Side-chain substitutions in a minibinder for a DUF985 protein

The target was a DUF985 domain-containing protein from Russulaceae.

Target sequence: MTATTTDELSFPRYVYKILSEEPPNPLSYNLPLTPLDKQDGFIHLSCGWRVPQTAALYFGSYTTIWLLRIDTSVAQAEDAHFKWGDPGCIHMYSHDETRWARMGDGVVVAVRKVEKGAEEEWGRLLNLVVEEGWLVGG

Starting binder sequence: NPPPIEYKYWILQVDGLTINVLVQIQGDKITVYARTSKNRKVSDETKEAIREYLKSKGFKDFEFKEL

This is the structural model for those sequences.
Amino acid sequence: MTATTTDELSFPRYVYKILSEEPPNPLSYNLPLTPLDKQDGFIHLSCGWRVPQTAALYFGSYTTIWLLRIDTSVAQAEDAHFKWGDPGCIHMYSHDETRWARMGDGVVVAVRKVEKGAEEEWGRLLNLVVEEGWLVGG
Amino acid sequence: NPPPIEYKYWILQVDGLTINVLVQIQGDKITVYARTSKNRKVSDETKEAIREYLKSKGFKDFEFKEL
């Protein structure tokens, strides 16, 4: 058994932001930073296959979240660079350490509202979104 | 101070499956994380294919870790 094709990449083409508050519709050019992003100094993102676990670990108290699909090539063409955090977690920075990388319309290319019942778990529900292909795993 | 952590990332096709492979490098310690793009664990057979590939890229002493 051998690998038949390979691509060495720095990061996946699509990565995701999880919000607990509804973003503007239509999206603004700049979305507000979350308190955690402000505290840590970078924008916290997840690759598509990691989103179910991240939501389960940190968004369990919310029955509604919004998933933002971010195009890393658009972001990098502007000013962003990326670093892996924990496996599957991705941090977005501006190349200018005095600024934030832009997250907003254009860089965010899709938004998906997801809801769960109070007794449901994000992990199971969001694995269905991965299976569907909306959360692009790689 | 612990050594900095670096990652290398590949997308592999193994027996019709798309596999995300993250290689975490911290000093001499090399850890491999692998998940299908549908967020499933990789089989032992698929791990062997990943081992063969990573050895071809020069990685010798590494171990898999589950997420």

All structures and binding outcomes described here were predicted by computation rather than measured.

The first candidate, W10Y/T46V, was predicted to boost binding. In the binder's first strand, Tyr10 lay against target Glu8 much as the larger tryptophan had. In the helix, Val46 grazed target Met1, whereas threonine had made no steady contact. A nonpolar neighbor may have suited the methionine, but the contacts changed little and neither substitution could be credited alone. This candidate became the template for further changes.

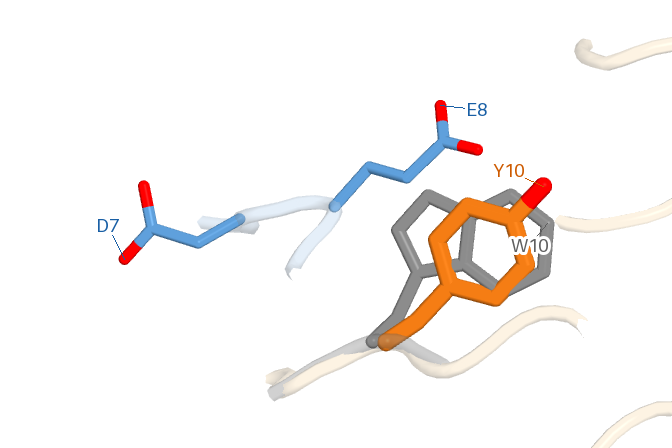
W10Y near target Asp7 and Glu8, with the old side chain in gray, the new one in orange and target residues in blue. Dashes in these pictures mark polar contacts in a single prediction; a bond that most other predictions lack is treated as absent in the text.

With R40E/F59L, predicted binding was much weaker. Arg40, in a binder loop, had formed a salt bridge with target Glu131; glutamate reversed the charge and made no lasting contact. Loop position 59 stayed off the target as either phenylalanine or leucine. The broken bridge was the conspicuous change, but that did not establish it as the cause.

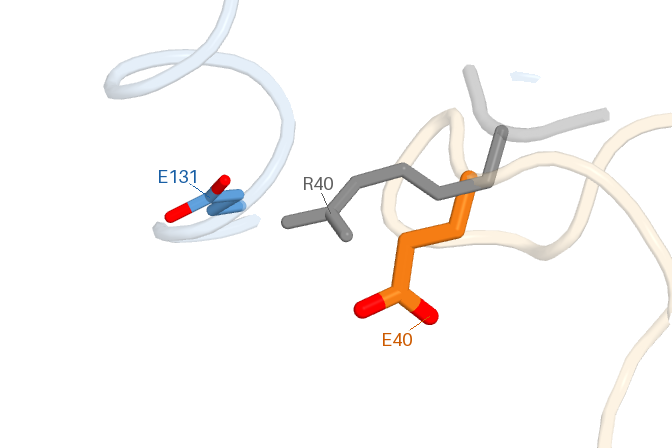
R40E beside target Glu131.

I19V/F59L also produced a large predicted loss. Neither position 19, in the second strand, nor position 59 had a steady target contact before or after, although binder Lys8 lost its salt bridge to target Glu8. Both substitutions shrank hydrophobic side chains, so altered packing within the binder was a possible explanation.

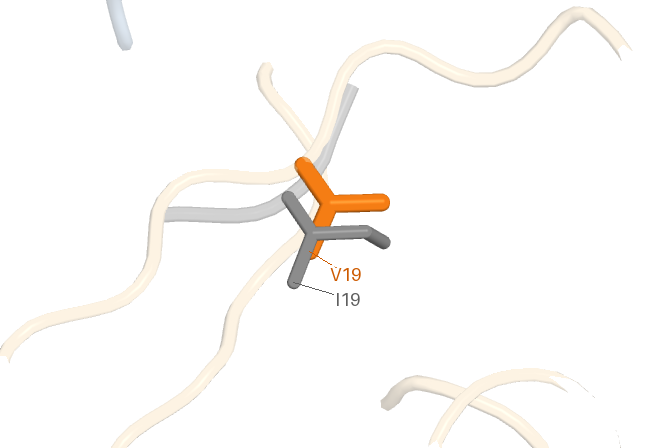
I19V, with no target residue close enough to be drawn.

The candidate L12E/K38R/R40W was predicted to bind far worse than the template. Leu12, in the first strand, had rested on target Thr6, whereas the charged glutamate only brushed Thr4 and Thr5. In the loop, Arg38 lacked the hydrogen bond that lysine had made to the backbone of target Glu131, and the uncharged Trp40 could not form a salt bridge. Contacts thus loosened in two regions, and either may have contributed.

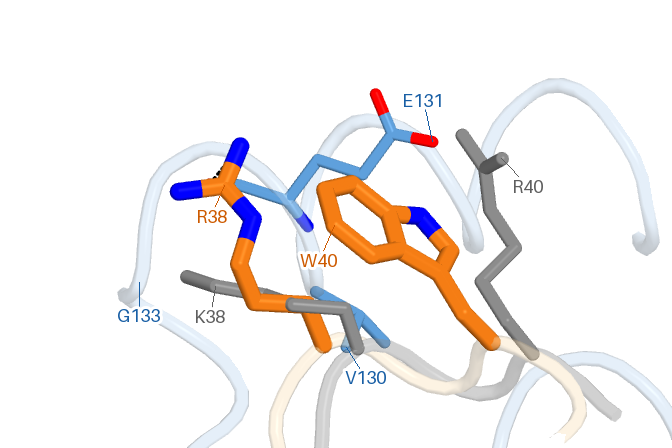
K38R and R40W near target Val130, Glu131 and Gly133.

V14L/A49F left predicted binding essentially unchanged. Leu14, in the first strand, covered target Met1 and Ala3 as valine had, while Phe49 in the helix reached Ala3 in addition to Met1. The target's N-terminus apparently accommodated larger hydrophobic groups without rewarding them, and the template was retained.

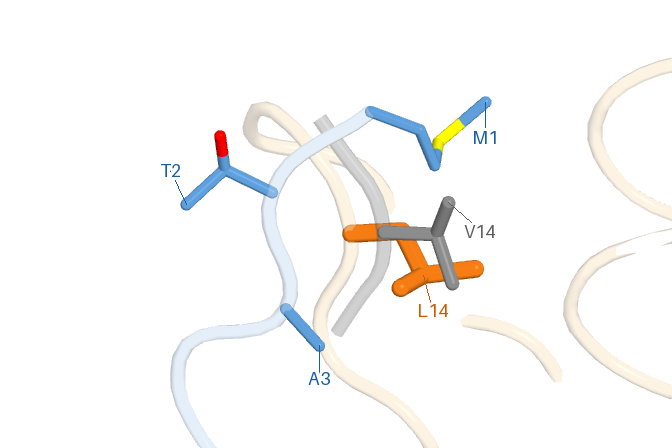
V14L beside target Met1, Thr2 and Ala3.

L12I/L22I/E52F was computed to be unfavorable. Ile12 leaned on target Thr5 instead of Thr6, and Phe52 in the helix lost glutamate's marginal contact with target Met1. In the second strand, Ile22 kept leucine's contacts with target Trp84 and Pro87 and added Trp49. Isoleucine branches closer to the backbone and may have fitted less comfortably, but the contacts offered no clear explanation.

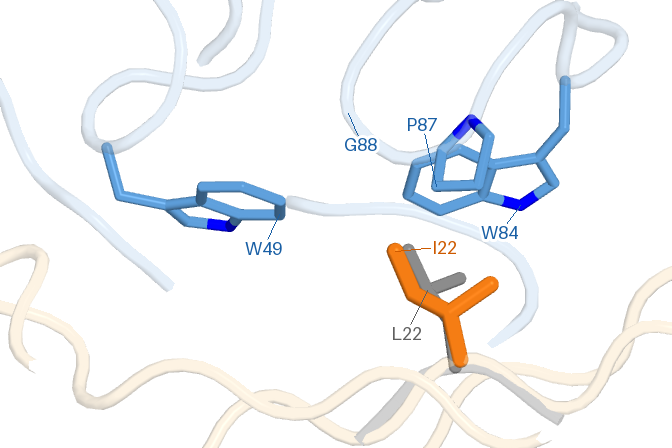
L22I among target Trp49, Trp84, Pro87 and Gly88.

R40E/F59L/F62V gave a predicted gain. The salt bridge to target Glu131 disappeared again, and none of the three new side chains held a steady target contact. Elsewhere, binder Tyr9 gained hydrogen bonds to target Trp49 and the Gly137 backbone, Ile11 paired its backbone with target Thr6, and Lys8 lost its salt bridge.

Only F62V separated this candidate from R40E/F59L, so it accounted for the reversal in that background. Because loop position 62 lay off the interface, valine presumably acted through the binder's own packing. The Arg40 bridge was evidently dispensable here, and all three substitutions entered the template.

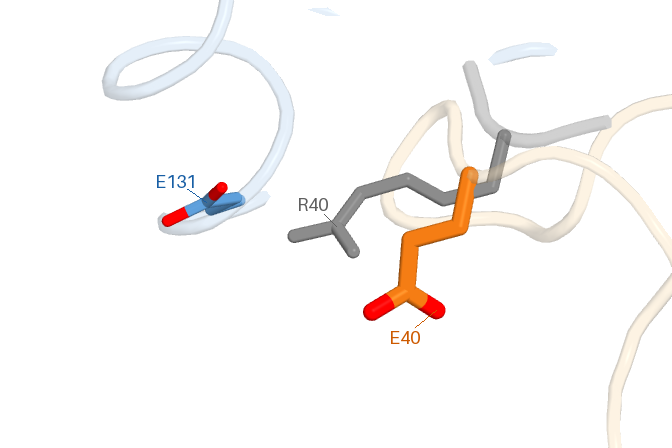
R40E and the neighboring target residue Glu131.

Q24I/K38R/L67F was predicted to diminish binding. Ile24, in the second strand, made fuller contact with target Pro87 than glutamine had, and Arg38 added a salt bridge to target Glu131. At the binder's C-terminus, Leu67 had lain against target Trp49 and Pro87, with a backbone hydrogen bond to Gln53. Phe67 lost that bond and the proline contact, lying against Trp49, Arg50 and Gln53 instead. A poorer fit of the ring may have offset the added contacts.

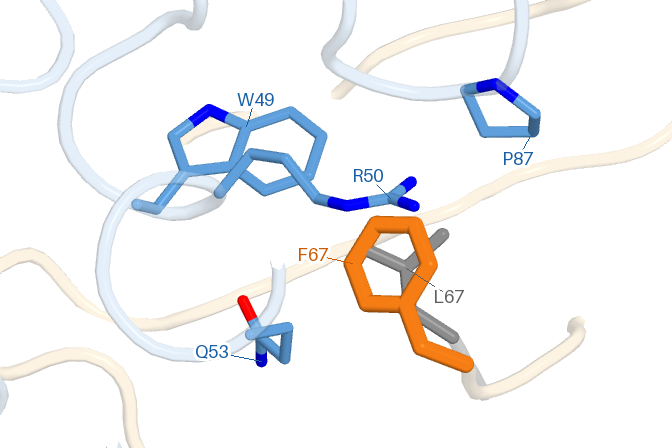
L67F near target Trp49, Arg50, Gln53 and Pro87.

Predicted binding was far weaker for Q13N/L67Q. In the first strand, Asn13 preserved backbone pairing with target Thr4, but the shorter side chain lost the hydrogen bond to Thr6. The polar Gln67 gave up leucine's packing on target Trp49 and Pro87 and scarcely reached Arg50 and Gln53. Together with the preceding candidate, this suggested a preference for an aliphatic group at position 67, although neither isolated it.

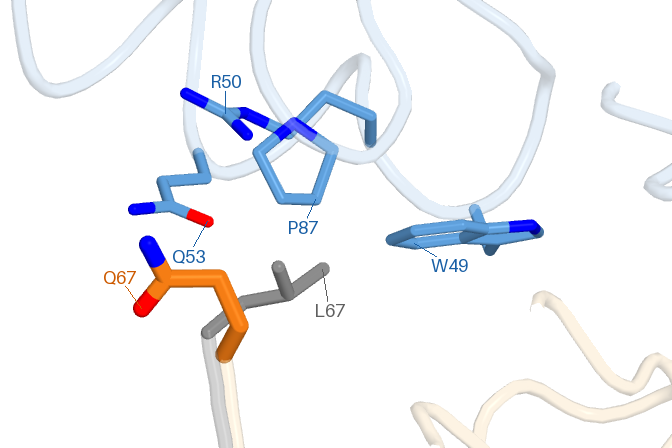
L67Q with target Trp49, Arg50, Gln53 and Pro87.

L22F/Y33F/S56E led to a large predicted loss. Leu22 had nestled against target Trp49, Trp84 and Pro87, and Tyr33, in the third strand, against Pro87; Ser56 in the helix had no steady contact. The candidate could not be placed reliably on the target, so its new contacts were unknown. Crowding by Phe22 was plausible, but removing the hydroxyl at position 33 or adding a charge at 56 could also have mattered.

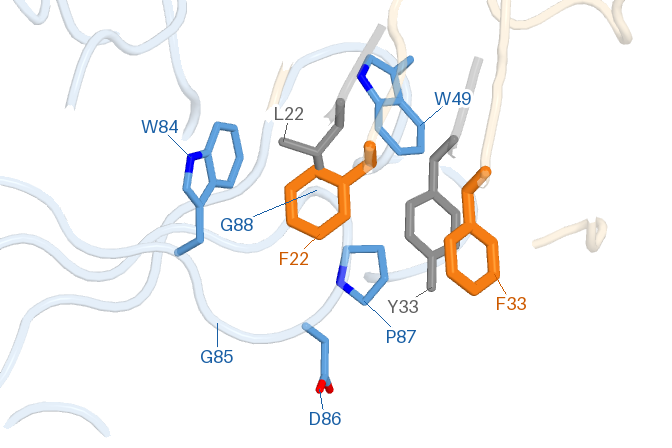
L22F and Y33F near target Trp49, Trp84 and Pro87.

Y7P/I11M/L22M was computed to be strongly unfavorable, and its binding geometry was uncertain. In the template's first strand, Tyr7 had packed against target Trp84 and hydrogen bonded to the Gly85 backbone, while Ile11 paired with target Thr6 and Asp7 and touched Leu9. Proline removed the aromatic ring and is poorly suited to strands. The flexible methionines may also have filled their sites less snugly than the branched residues.

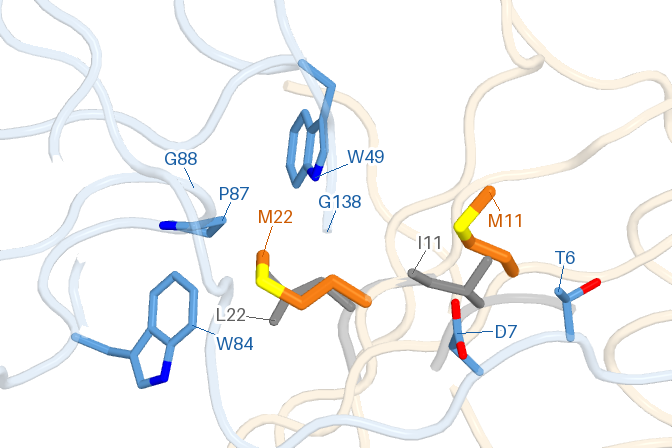
I11M and L22M near target Thr6, Asp7, Trp49, Trp84 and Pro87.

The candidate N20Y/Y53S was predicted to bind better. Asn20, in the second strand, had contacted target Trp49. Tyrosine kept that contact, extended onto target Gly137 and hydrogen bonded to its backbone, a natural role for a ring tipped with a hydroxyl. In the helix, Ser53 retained little of tyrosine's packing on target Ala3 and Thr5. Tyr20 therefore seemed the likelier source of the gain, though it was not tested alone. Both substitutions were carried into the template.

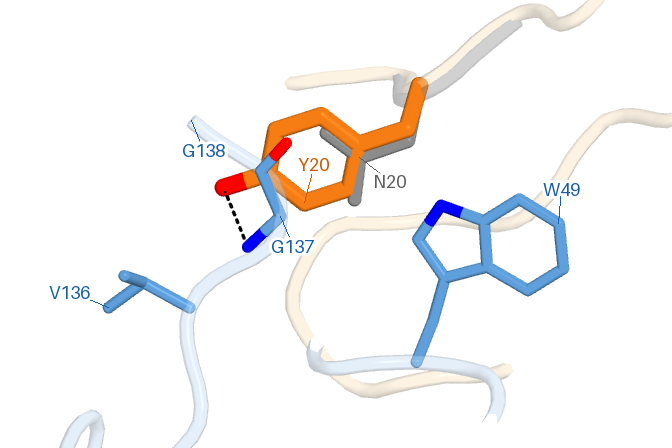
N20Y beside target Trp49, Val136, Gly137 and Gly138.

Y7F/I11R/L22Y was predicted to diminish binding sharply, and no dependable arrangement of the complex emerged. Phe7 lacked the hydroxyl available for bonding to target Gly85, Arg11 brought a charge to a position that had touched target Leu9, and Tyr22 introduced a large ring where leucine had met the two target tryptophans. Any of these might have disrupted the interface.

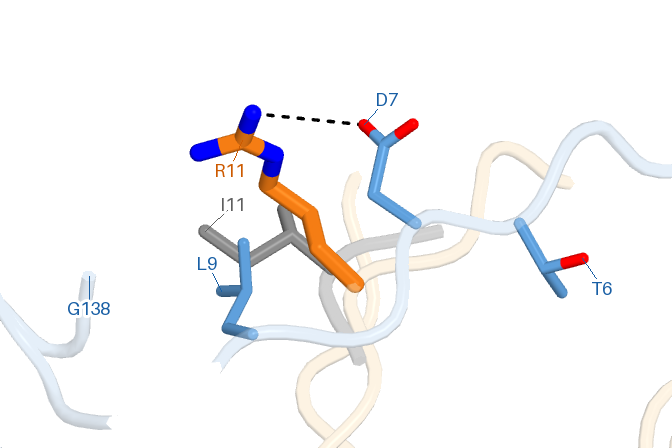
I11R near target Thr6, Asp7, Leu9 and Gly138.

For I11L/L22H, predicted binding was again much weaker. Leu11 still touched target Leu9 and paired with Thr6, but lost the backbone pairing with Asp7, perhaps because leucine favors strands less than isoleucine does. His22 hydrogen bonded to target Trp49 and touched both tryptophans, yet no longer reached Pro87. Binder Tyr9 also lost its hydrogen bonds to target Trp49 and Gly137, bonding to Gly138 instead. The new polar contacts apparently did not compensate for those displaced.

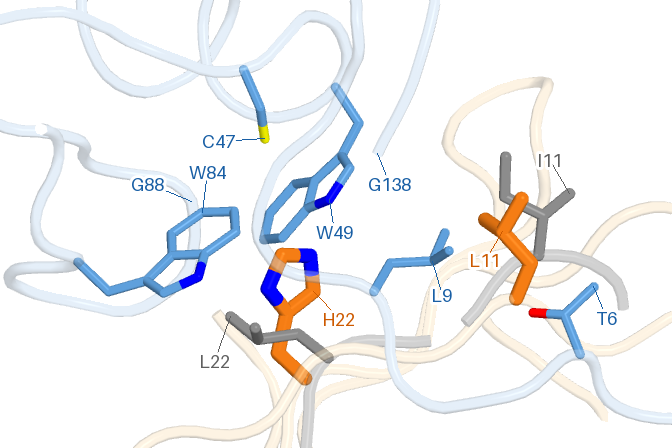
I11L and L22H near target Thr6, Leu9, Trp49 and Trp84.

D15L/L22S/E45L brought a large predicted loss, with no trustworthy placement on the target. Binder Asp15, in a loop, and Glu45, in the helix, had both lain against target Met1, and the leucines removed their charges. The small, polar Ser22 probably could not cover the hydrophobic surface that leucine had occupied, although its effect could not be separated from theirs.

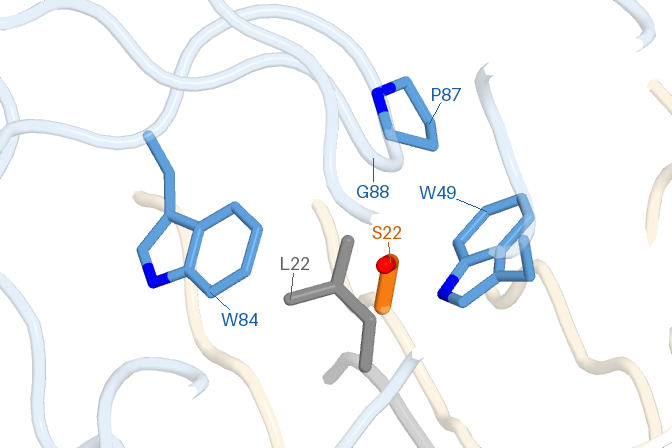
L22S among target Trp49, Trp84, Pro87 and Gly88.

Q13E/N39K was predicted to bind worse. Glu13 maintained backbone pairing with target Thr4 but ceased to pack on Thr6. Binder Asn39 had tied its loop to the target by hydrogen bonding to Asn127 and the Trp49 backbone while touching Trp49 and Val130. Lysine kept none of these contacts, suggesting that the site suited a short amide better than a long, charged chain. Binder Glu40 picked up a hydrogen bond to target Asn127, but the template remained ahead.

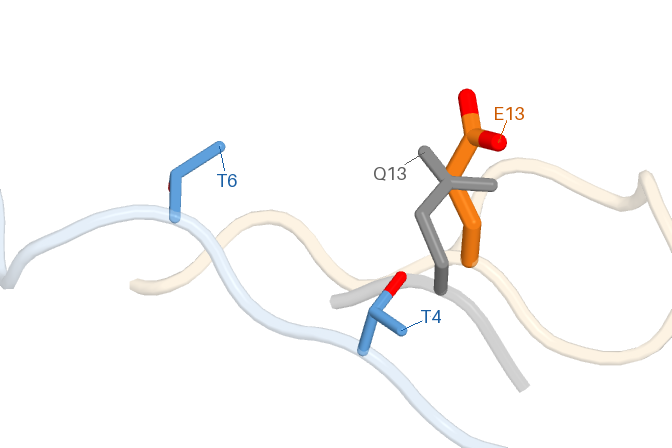
Q13E beside target Thr4 and Thr6.

The best design overall combined W10Y/N20Y/R40E/T46V/Y53S/F59L/F62V. It had a confidently modelled interface and was predicted to bind far better than the starting binder.

Final binder sequence: NPPPIEYKYYILQVDGLTIYVLVQIQGDKITVYARTSKNEKVSDEVKEAIRESLKSKGLKDVEFKEL

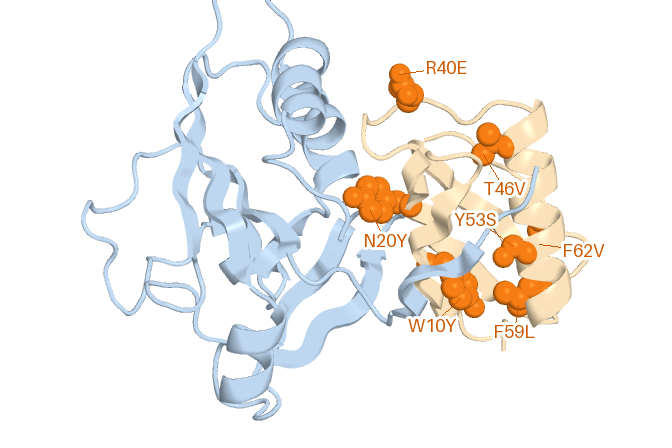
The final complex, with the target in pale blue, the binder in pale orange and side chains that differ from the start as orange spheres.

Taken together, the predictions favored a binder whose first strand paired with the target's N-terminal strand through Tyr9, Ile11 and Gln13, with a strand-favoring hydrophobic residue at position 11. They also favored close coverage of target Trp49, Trp84 and Pro87, with leucines at binder positions 22 and 67 and Tyr33 against the proline. Tyrosines at 7, 9 and 20 combined ring packing with hydrogen bonds to the backbone of target glycines, and Asn39 supplied a compact amide between target Trp49 and Asn127.

The changes to avoid, according to the predictions, were replacements of Leu22, aromatic or polar residues at 67, and lysine at 39, with the caution that each was tested only alongside other substitutions. Extra bulk near target Met1 brought no predicted benefit, and a salt bridge to target Glu131 was not required. Away from the interface, Leu59 was favored only when accompanied by Val62, suggesting that the binder's own packing deserved as much attention as its contacts.